The target is an Amphi-Trp domain-containing protein from Halobacteria.

Target sequence: MTTRIERSFRGISERLVVRYLTNLGGERIAKDTVEGEDWTATFSSETVAIGPSLTLTEVTIVFEEEGESEGKDEGESGETNSDTDDSLESLVDKFAQKAMRAGG
Starting binder sequence: SLLEELISLLRKVPDPGASVLISMIQNAYNAPKPDEVEDMLEFIQKGLNTFAKNMKDKDDKEIVKKAIKVFEKFSKVLIKAKKKHQ

Folding the sequences together gives this model.
């Protein structure tokens, strides 16, 4: 039941981030935002130090689930409400698989 | 090979940044698409330049500068190889 996931990747460009998110069904809707059918990914870059001599750009991506139905309504019996296993976690895992290959 | 030479040079540098750069280079070598590889190599180049610039030890700095020259050659060869197999 995860509605927001944050991940960071080093050594991958924002262009690659957008490319991978687009391949997963997203569309760039702003300079820092890609939006899919039921998710939004917002990204930003920072310089990070790795040891005394290396600095790299790190991209941080916040994935958010686009859902507005109130999952606390319990009047219905039968099935669980909000059990989509193609959850945000599945999207993030697919993205990370590509991004780790690119940057590590 | 150029990849082996590059890794060997960077392994001589005791700075933790060297192992991160090695990992990034290996990832670029294994990347499947030419345009992905180009973006990855650009990032690695910037990282290598910063690494050399900030290196305090003169001997280590010279090793990284040599690695940069090998990396430039590696990049050209790798891009050509990836375009042939797209």
């Amino acid at each position: 039941m995860t509605t927001r996931i944050e991940r960071s990747f080093r050594g991958i460009s924002e262009r690659l981030v957008v490319r991978y998110l687009t391949n997963l069904g997203g569309e760039r809707i702003a300079k820092d935002t890609v939006e899919g059918e039921d998710w939004t990914a917002t990204f930003s870059s920072e310089t990070v130090a790795i040891g005394p001599s290396l600095t790299l750009t790190e991209v941080t991506i916040v994935f958010e689930e686009e859902g507005e139905s109130e999952g606390k309504d319990e009047g219905e019996s039968g099935e669980t409400n909000s059990d989509t296993d193609d959850s945000l976690e599945s999207l993030v895992d697919k993205f990370a698989q590509k991004a780790m290959r690119a940057g590590g | 090979s150029l990849l082996e030479e590059l890794i060997s040079l960077l392994r001589k540098v005791p700075d933790p940044g060297a192992s991160v750069l090695i990992s990034m280079i290996q990832n670029a070598y294994n990347a499947p698409k030419p345009d992905e590889v180009e973006d990855m190599l650009e990032f690695i180049q910037k990282g290598l330049n910063t690494f050399a610039k900030n290196m305090k030890d003169k001997d280590d700095k010279e090793i990284v500068k040599k690695a940069i020259k090998v990396f430039e050659k590696f990049s050209k060869v790798l891009i050509k190889a990836k375009k042939k197999h797209q």

All structures and outcomes here are computed, not measured: each effect comes from comparing a structure prediction model's interface scores, so whether any of these designs really binds is unknown.

The first mutation is F43I, in the binder's helix 3. In the starting design, our first reference, F43 rests against the target's G11 and T57. The short version for F43I: likely better binding. I43 now touches G11, I12, S13 and L16 of the target, though it leaves T57. A smaller, non-aromatic side chain may simply fit better among these residues. F43I is carried forward, and the reference now has I43.

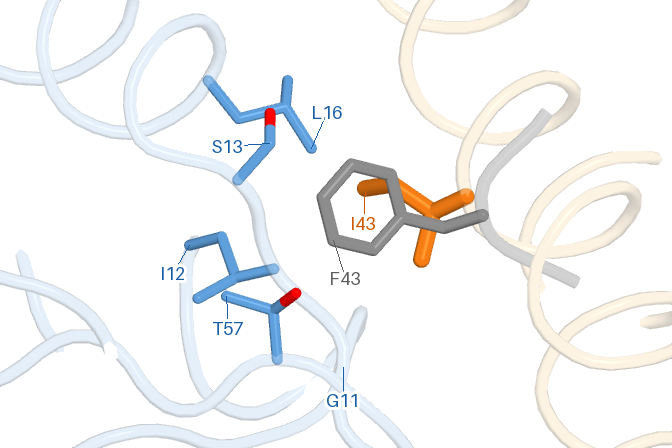
Close-up of F43I, with the old side chain in gray, the new one in orange and the target's G11, I12, S13, L16 and T57 in blue. Throughout, dashed lines are the polar contacts of just the one model drawn; the text follows the consensus of the predictions, so the two can differ.

The next round tries N54Y, near the end of helix 3. The binder's N54 hydrogen-bonds to the backbone of the target's S53 and sits against the same residue. For the N54Y variant, binding to the target probably deteriorates. Y54 still leans on S53, but the hydrogen bond is gone. The likely reason is that a bulky aromatic ring replaces a compact polar group that suited this spot. The reference keeps N54.

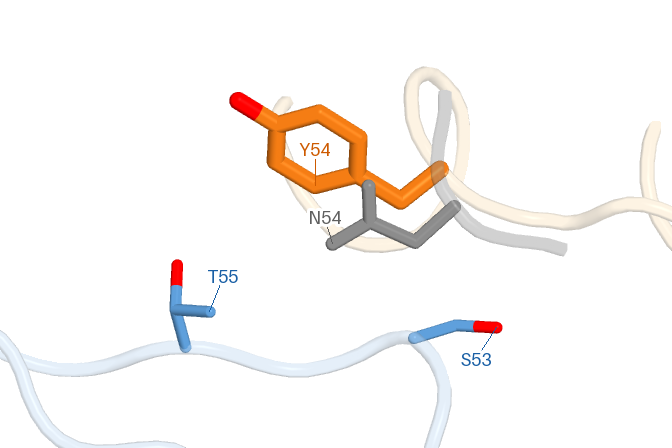
Close-up of N54Y beside the target's S53 and T55.

Now consider E36D, also in helix 3. E36 hydrogen-bonds to the target's Y20, lies against it, and forms a salt bridge with the target's R101. E36D is predicted to be unfavorable for binding. D36 makes only slight contact with R19 and Y20, and the bridge to R101 disappears. Aspartate carries the same charge on a shorter side chain, so reach is the probable problem. The reference keeps E36.

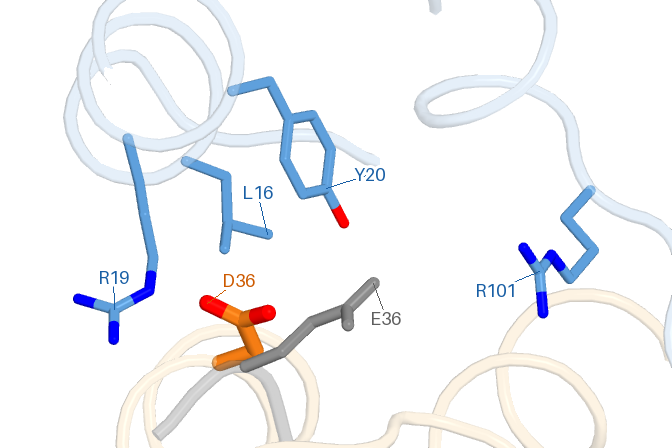
Close-up of E36D, with the target's L16, R19, Y20 and R101.

E42F swaps a charged residue of helix 3 for an aromatic one. E42 forms a salt bridge with the target's R15. Here E42F keeps binding about steady, according to the prediction. F42 has no lasting contact with the target, so the bridge is lost at little apparent cost. That suggests this particular charge pair contributes little. With no gain to carry forward, the reference keeps E42.

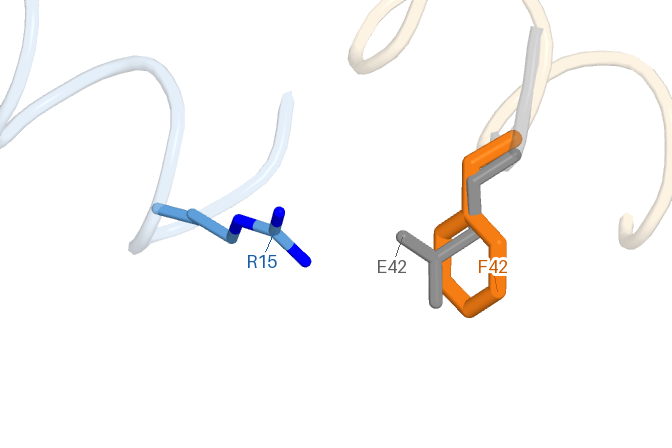
Close-up of E42F, with the target's R15.

D39N changes a single acid in the same helix. D39 forms salt bridges with the target's R15 and R19 and rests against L16. In terms of binding the target, D39N presumably makes the binder inferior to the reference. N39 keeps L16 and a hydrogen bond to R15, but both salt bridges vanish. Asparagine is nearly the same size as aspartate but uncharged, so the missing negative charge is the likely cause. D39 stays.

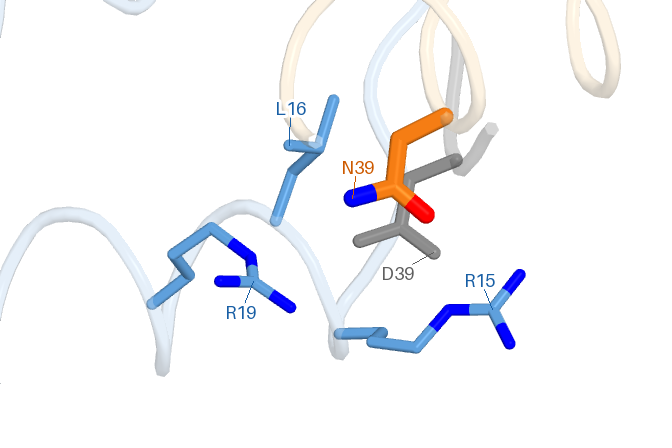
Close-up of D39N, with the target's R15, L16 and R19.

Position 43 returns with I43E, which replaces a greasy residue with an acid. I43 sits among the target's G11, I12, S13 and L16. The short version for I43E: likely better binding again. E43 still touches I12 and S13, and it adds a hydrogen bond to the target's T57. Glutamate's polar end probably suits that threonine in a way isoleucine cannot. I43E is carried forward, and the reference now has E43.

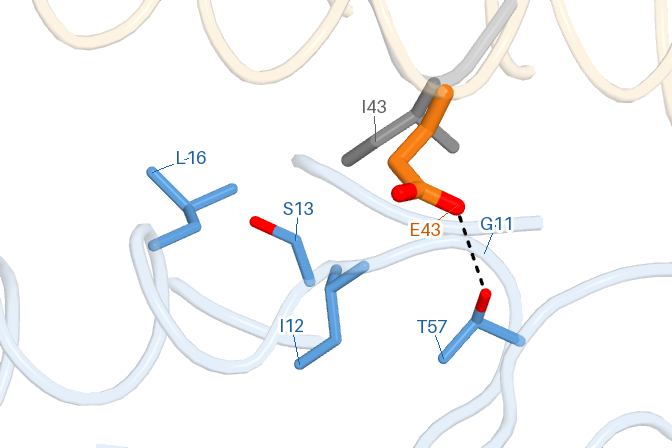
Close-up of I43E, with the target's G11, I12, S13, L16 and T57.

T50S trims one methyl group from a helix 3 residue. T50 hydrogen-bonds to the target's T55. For the T50S variant, binding to the target probably persists about unchanged. S50 keeps that bond and adds one to the backbone of T55, while the binder's N27 loses its bond to the backbone of G103. Both residues carry a hydroxyl, which may be why the swap matters so little. The reference keeps T50.

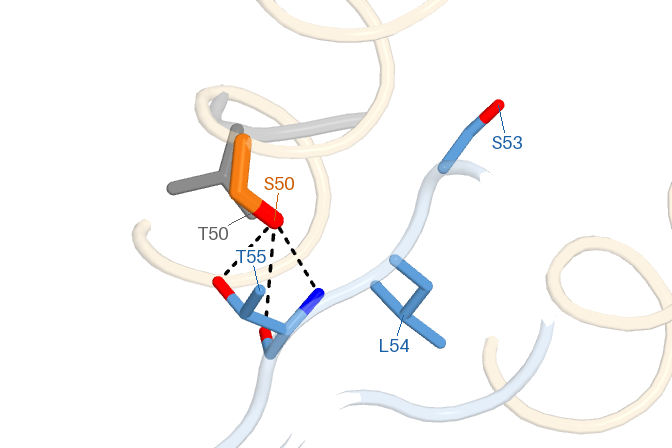
Close-up of T50S, with the target's S53, L54 and T55.

The following round combines three mutations, M24L + N27E + E43D. In helix 2, M24 rests against the target's G11 and L56, while N27 touches R101 and hydrogen-bonds to the backbones of R101 and G103. In helix 3, E43 touches I12 and S13 and hydrogen-bonds to T57. The combination M24L + N27E + E43D is predicted to be strongly unfavorable for binding. L24 keeps both of its neighbors, E27 has no steady contact, and D43 bonds to the backbone of S13 instead of to T57. The lost contacts at 27 and 43 are plausible contributors, but the round cannot separate them. None of the three is kept.

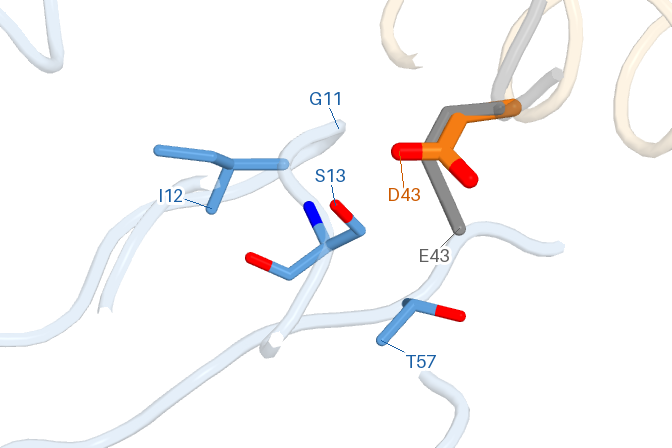
Close-up of E43D from the triple variant, with the target's G11, I12, S13 and T57.

E43L puts a greasy residue back at position 43, where E43 touches I12 and S13 and hydrogen-bonds to T57. Here E43L lowers predicted binding by a wide margin. L43 still lies against I12 and S13, but its side chain cannot hydrogen-bond, so the link to T57 is lost. That loss probably matters, though it may not account for the whole drop. E43 stays.

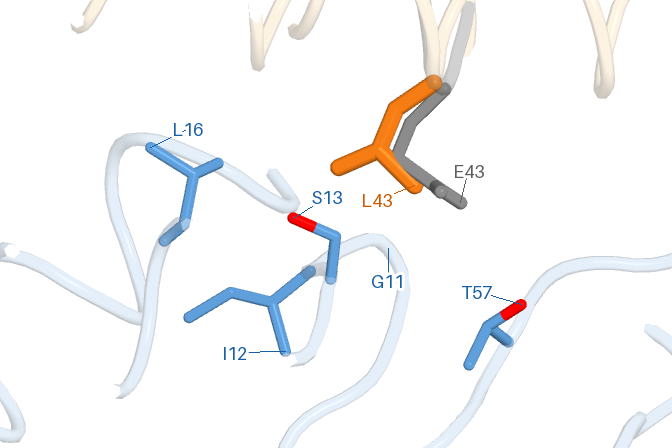
Close-up of E43L, with the target's G11, I12, S13, L16 and T57.

Another triple follows, D15L + K33M + D39N. D15, in the loop before helix 2, sits against the target's P52 and hydrogen-bonds to S53. K33, in the next loop, has no steady target contact. D39 pairs with R15 and R19. In terms of binding the target, the triple presumably makes the binder far inferior to the reference. The model cannot place this variant with confidence, so there are no new contacts to read. D39N also looked harmful alone, but D15L and K33M have no such separate test. The reference is unchanged.

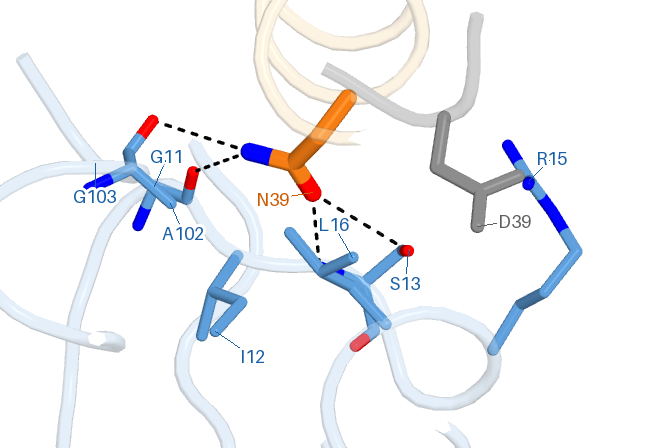
Close-up of D39N from the triple variant, with the target's G11, I12, S13, R15, L16, A102 and G103.

E42P revisits the residue that forms a salt bridge with the target's R15. The short version for E42P: likely worse binding. P42 has no steady contact with the target. The lost bridge is a poor explanation, since E42F lost it too with about no predicted change. The contacts do not show what else is wrong. E42 stays.

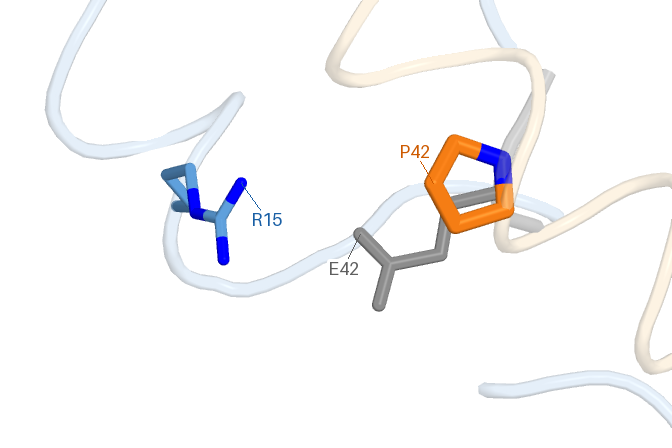
Close-up of E42P, with the target's R15.

Next comes D15Y + L21K + G47D. D15 touches P52 and hydrogen-bonds to S53, L21 in helix 2 rests against the target's L54, and G47 in helix 3 lies only loosely near L54, T55 and L56. For this variant, binding to the target probably deteriorates sharply. Again no trustworthy pose emerges. Placing a charged lysine against a greasy leucine is an unpromising match, but the three effects cannot be told apart. All three mutations are dropped.

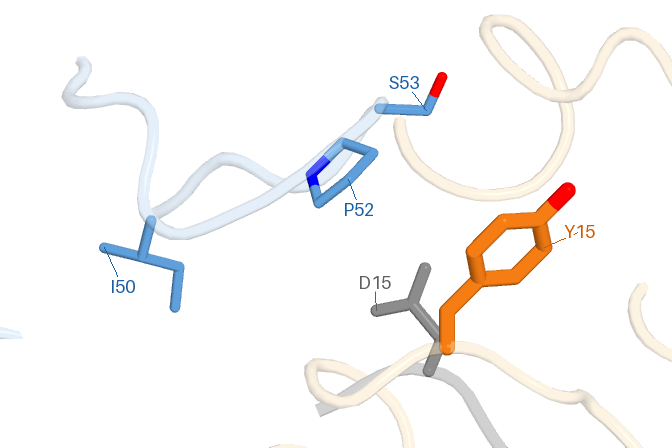
Close-up of D15Y from the triple variant, with the target's I50, P52 and S53.

N27Q lengthens a helix 2 side chain while keeping its amide. N27 touches the target's R101 and hydrogen-bonds to the backbones of R101 and G103. N27Q is predicted to be unfavorable for binding. Yet Q27 bonds to the backbones of R101, A102 and G104 and touches both R101 and A102. On paper that is a richer set of contacts, so they do not explain the result. N27 stays.

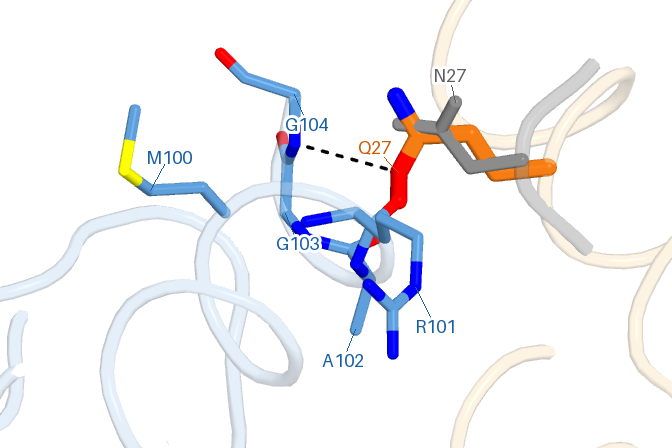
Close-up of N27Q, with the target's M100, R101, A102, G103 and G104.

E43M tests a flexible, uncharged side chain in place of E43, with its contacts to I12 and S13 and its hydrogen bond to T57. Here E43M is expected to lower binding. M43 touches G11, I12 and S13 but loses the bond to T57. As with E43L, greasy contact does not seem to make up for the missing polar one. E43 stays.

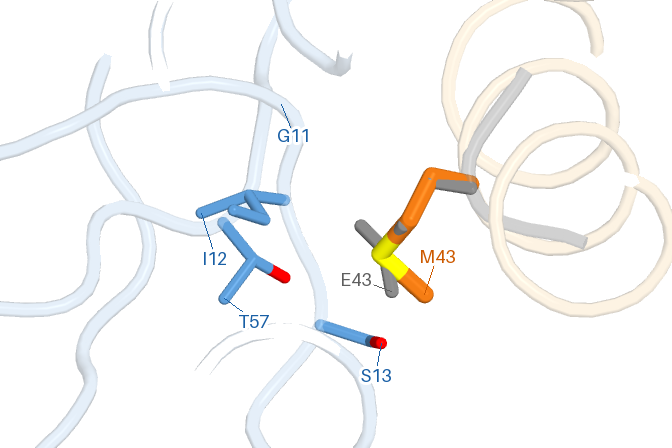
Close-up of E43M, with the target's G11, I12, S13 and T57.

M24L + E42P + T50S brings together three mutations already seen. M24 rests against G11 and L56, E42 pairs with R15, and T50 hydrogen-bonds to T55. In terms of binding the target, this triple presumably makes the binder superior to the reference. L24 keeps its neighbors and adds G103, P42 touches nothing steadily, and S50 bonds to both the side chain and the backbone of T55. E43 also gains a bond to the backbone of T57. Alone, E42P looked worse and T50S about neutral, so M24L may be helping, but it has no solo test. All three are carried forward.

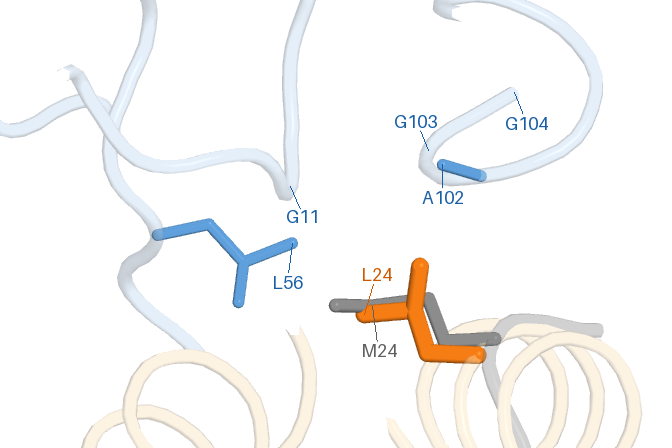
Close-up of M24L from the triple variant, with the target's G11, L56, A102, G103 and G104.

A31Y + E36K + S50T starts from that new reference. A31, in the loop between helices 2 and 3, has no steady target contact. E36 holds Y20 and R101, and S50 bonds to T55. The short version for A31Y + E36K + S50T: likely far worse binding. The model offers no reliable pose. E36K would set a positive charge near the target's R101, a probable source of repulsion, but its share of the drop cannot be isolated. The reference stands.

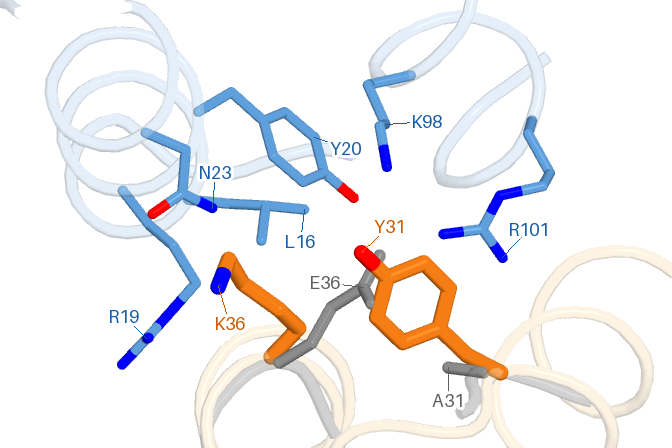
Close-up of E36K and A31Y, with the variant laid onto the earlier design's pose and the target's L16, R19, Y20, N23, K98 and R101 shown.

The best design overall is therefore the starting binder with M24L, E42P, F43E and T50S, and it is predicted to bind far better than the start.

Best binder sequence: SLLEELISLLRKVPDPGASVLISLIQNAYNAPKPDEVEDMLPEIQKGLNSFAKNMKDKDDKEIVKKAIKVFEKFSKVLIKAKKKHQ

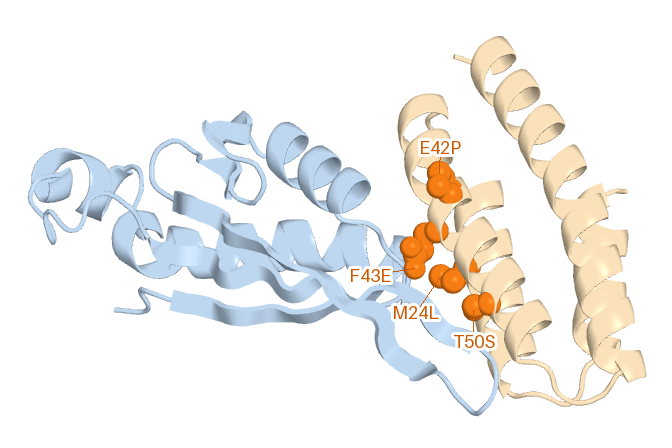
The whole complex, with the target in pale blue, the binder in pale orange and the side chains that differ from the start as orange spheres.

What does this target want from a binder? The predictions favor acids facing its arginines: D39 beside R15 and R19, where losing the charge hurts, and E36 beside Y20 and R101, where aspartate seems too short. Position 42 is different, since its salt bridge appears dispensable, and proline is acceptable there only in the combination tested. Position 43 favors glutamate, which can touch I12 and hydrogen-bond to T57. Isoleucine improves on phenylalanine there, but leucine and methionine both fall short of glutamate.

Small polar side chains suit three other places: N27 at the backbone of R101 and A102, S50 at T55, and N54 at the backbone of S53. Serine and threonine look interchangeable at 50 when swapped alone, while glutamine at 27 and tyrosine at 54 are best avoided. The greasy patch around P52, L54 and L56 is met by P16, V20, L21, L24 and F51, which argues for keeping those positions nonpolar, although only 21 and 24 were varied, and never alone. D15, touching P52 and S53, is also worth keeping, with the caution that its replacements were tried only alongside other mutations.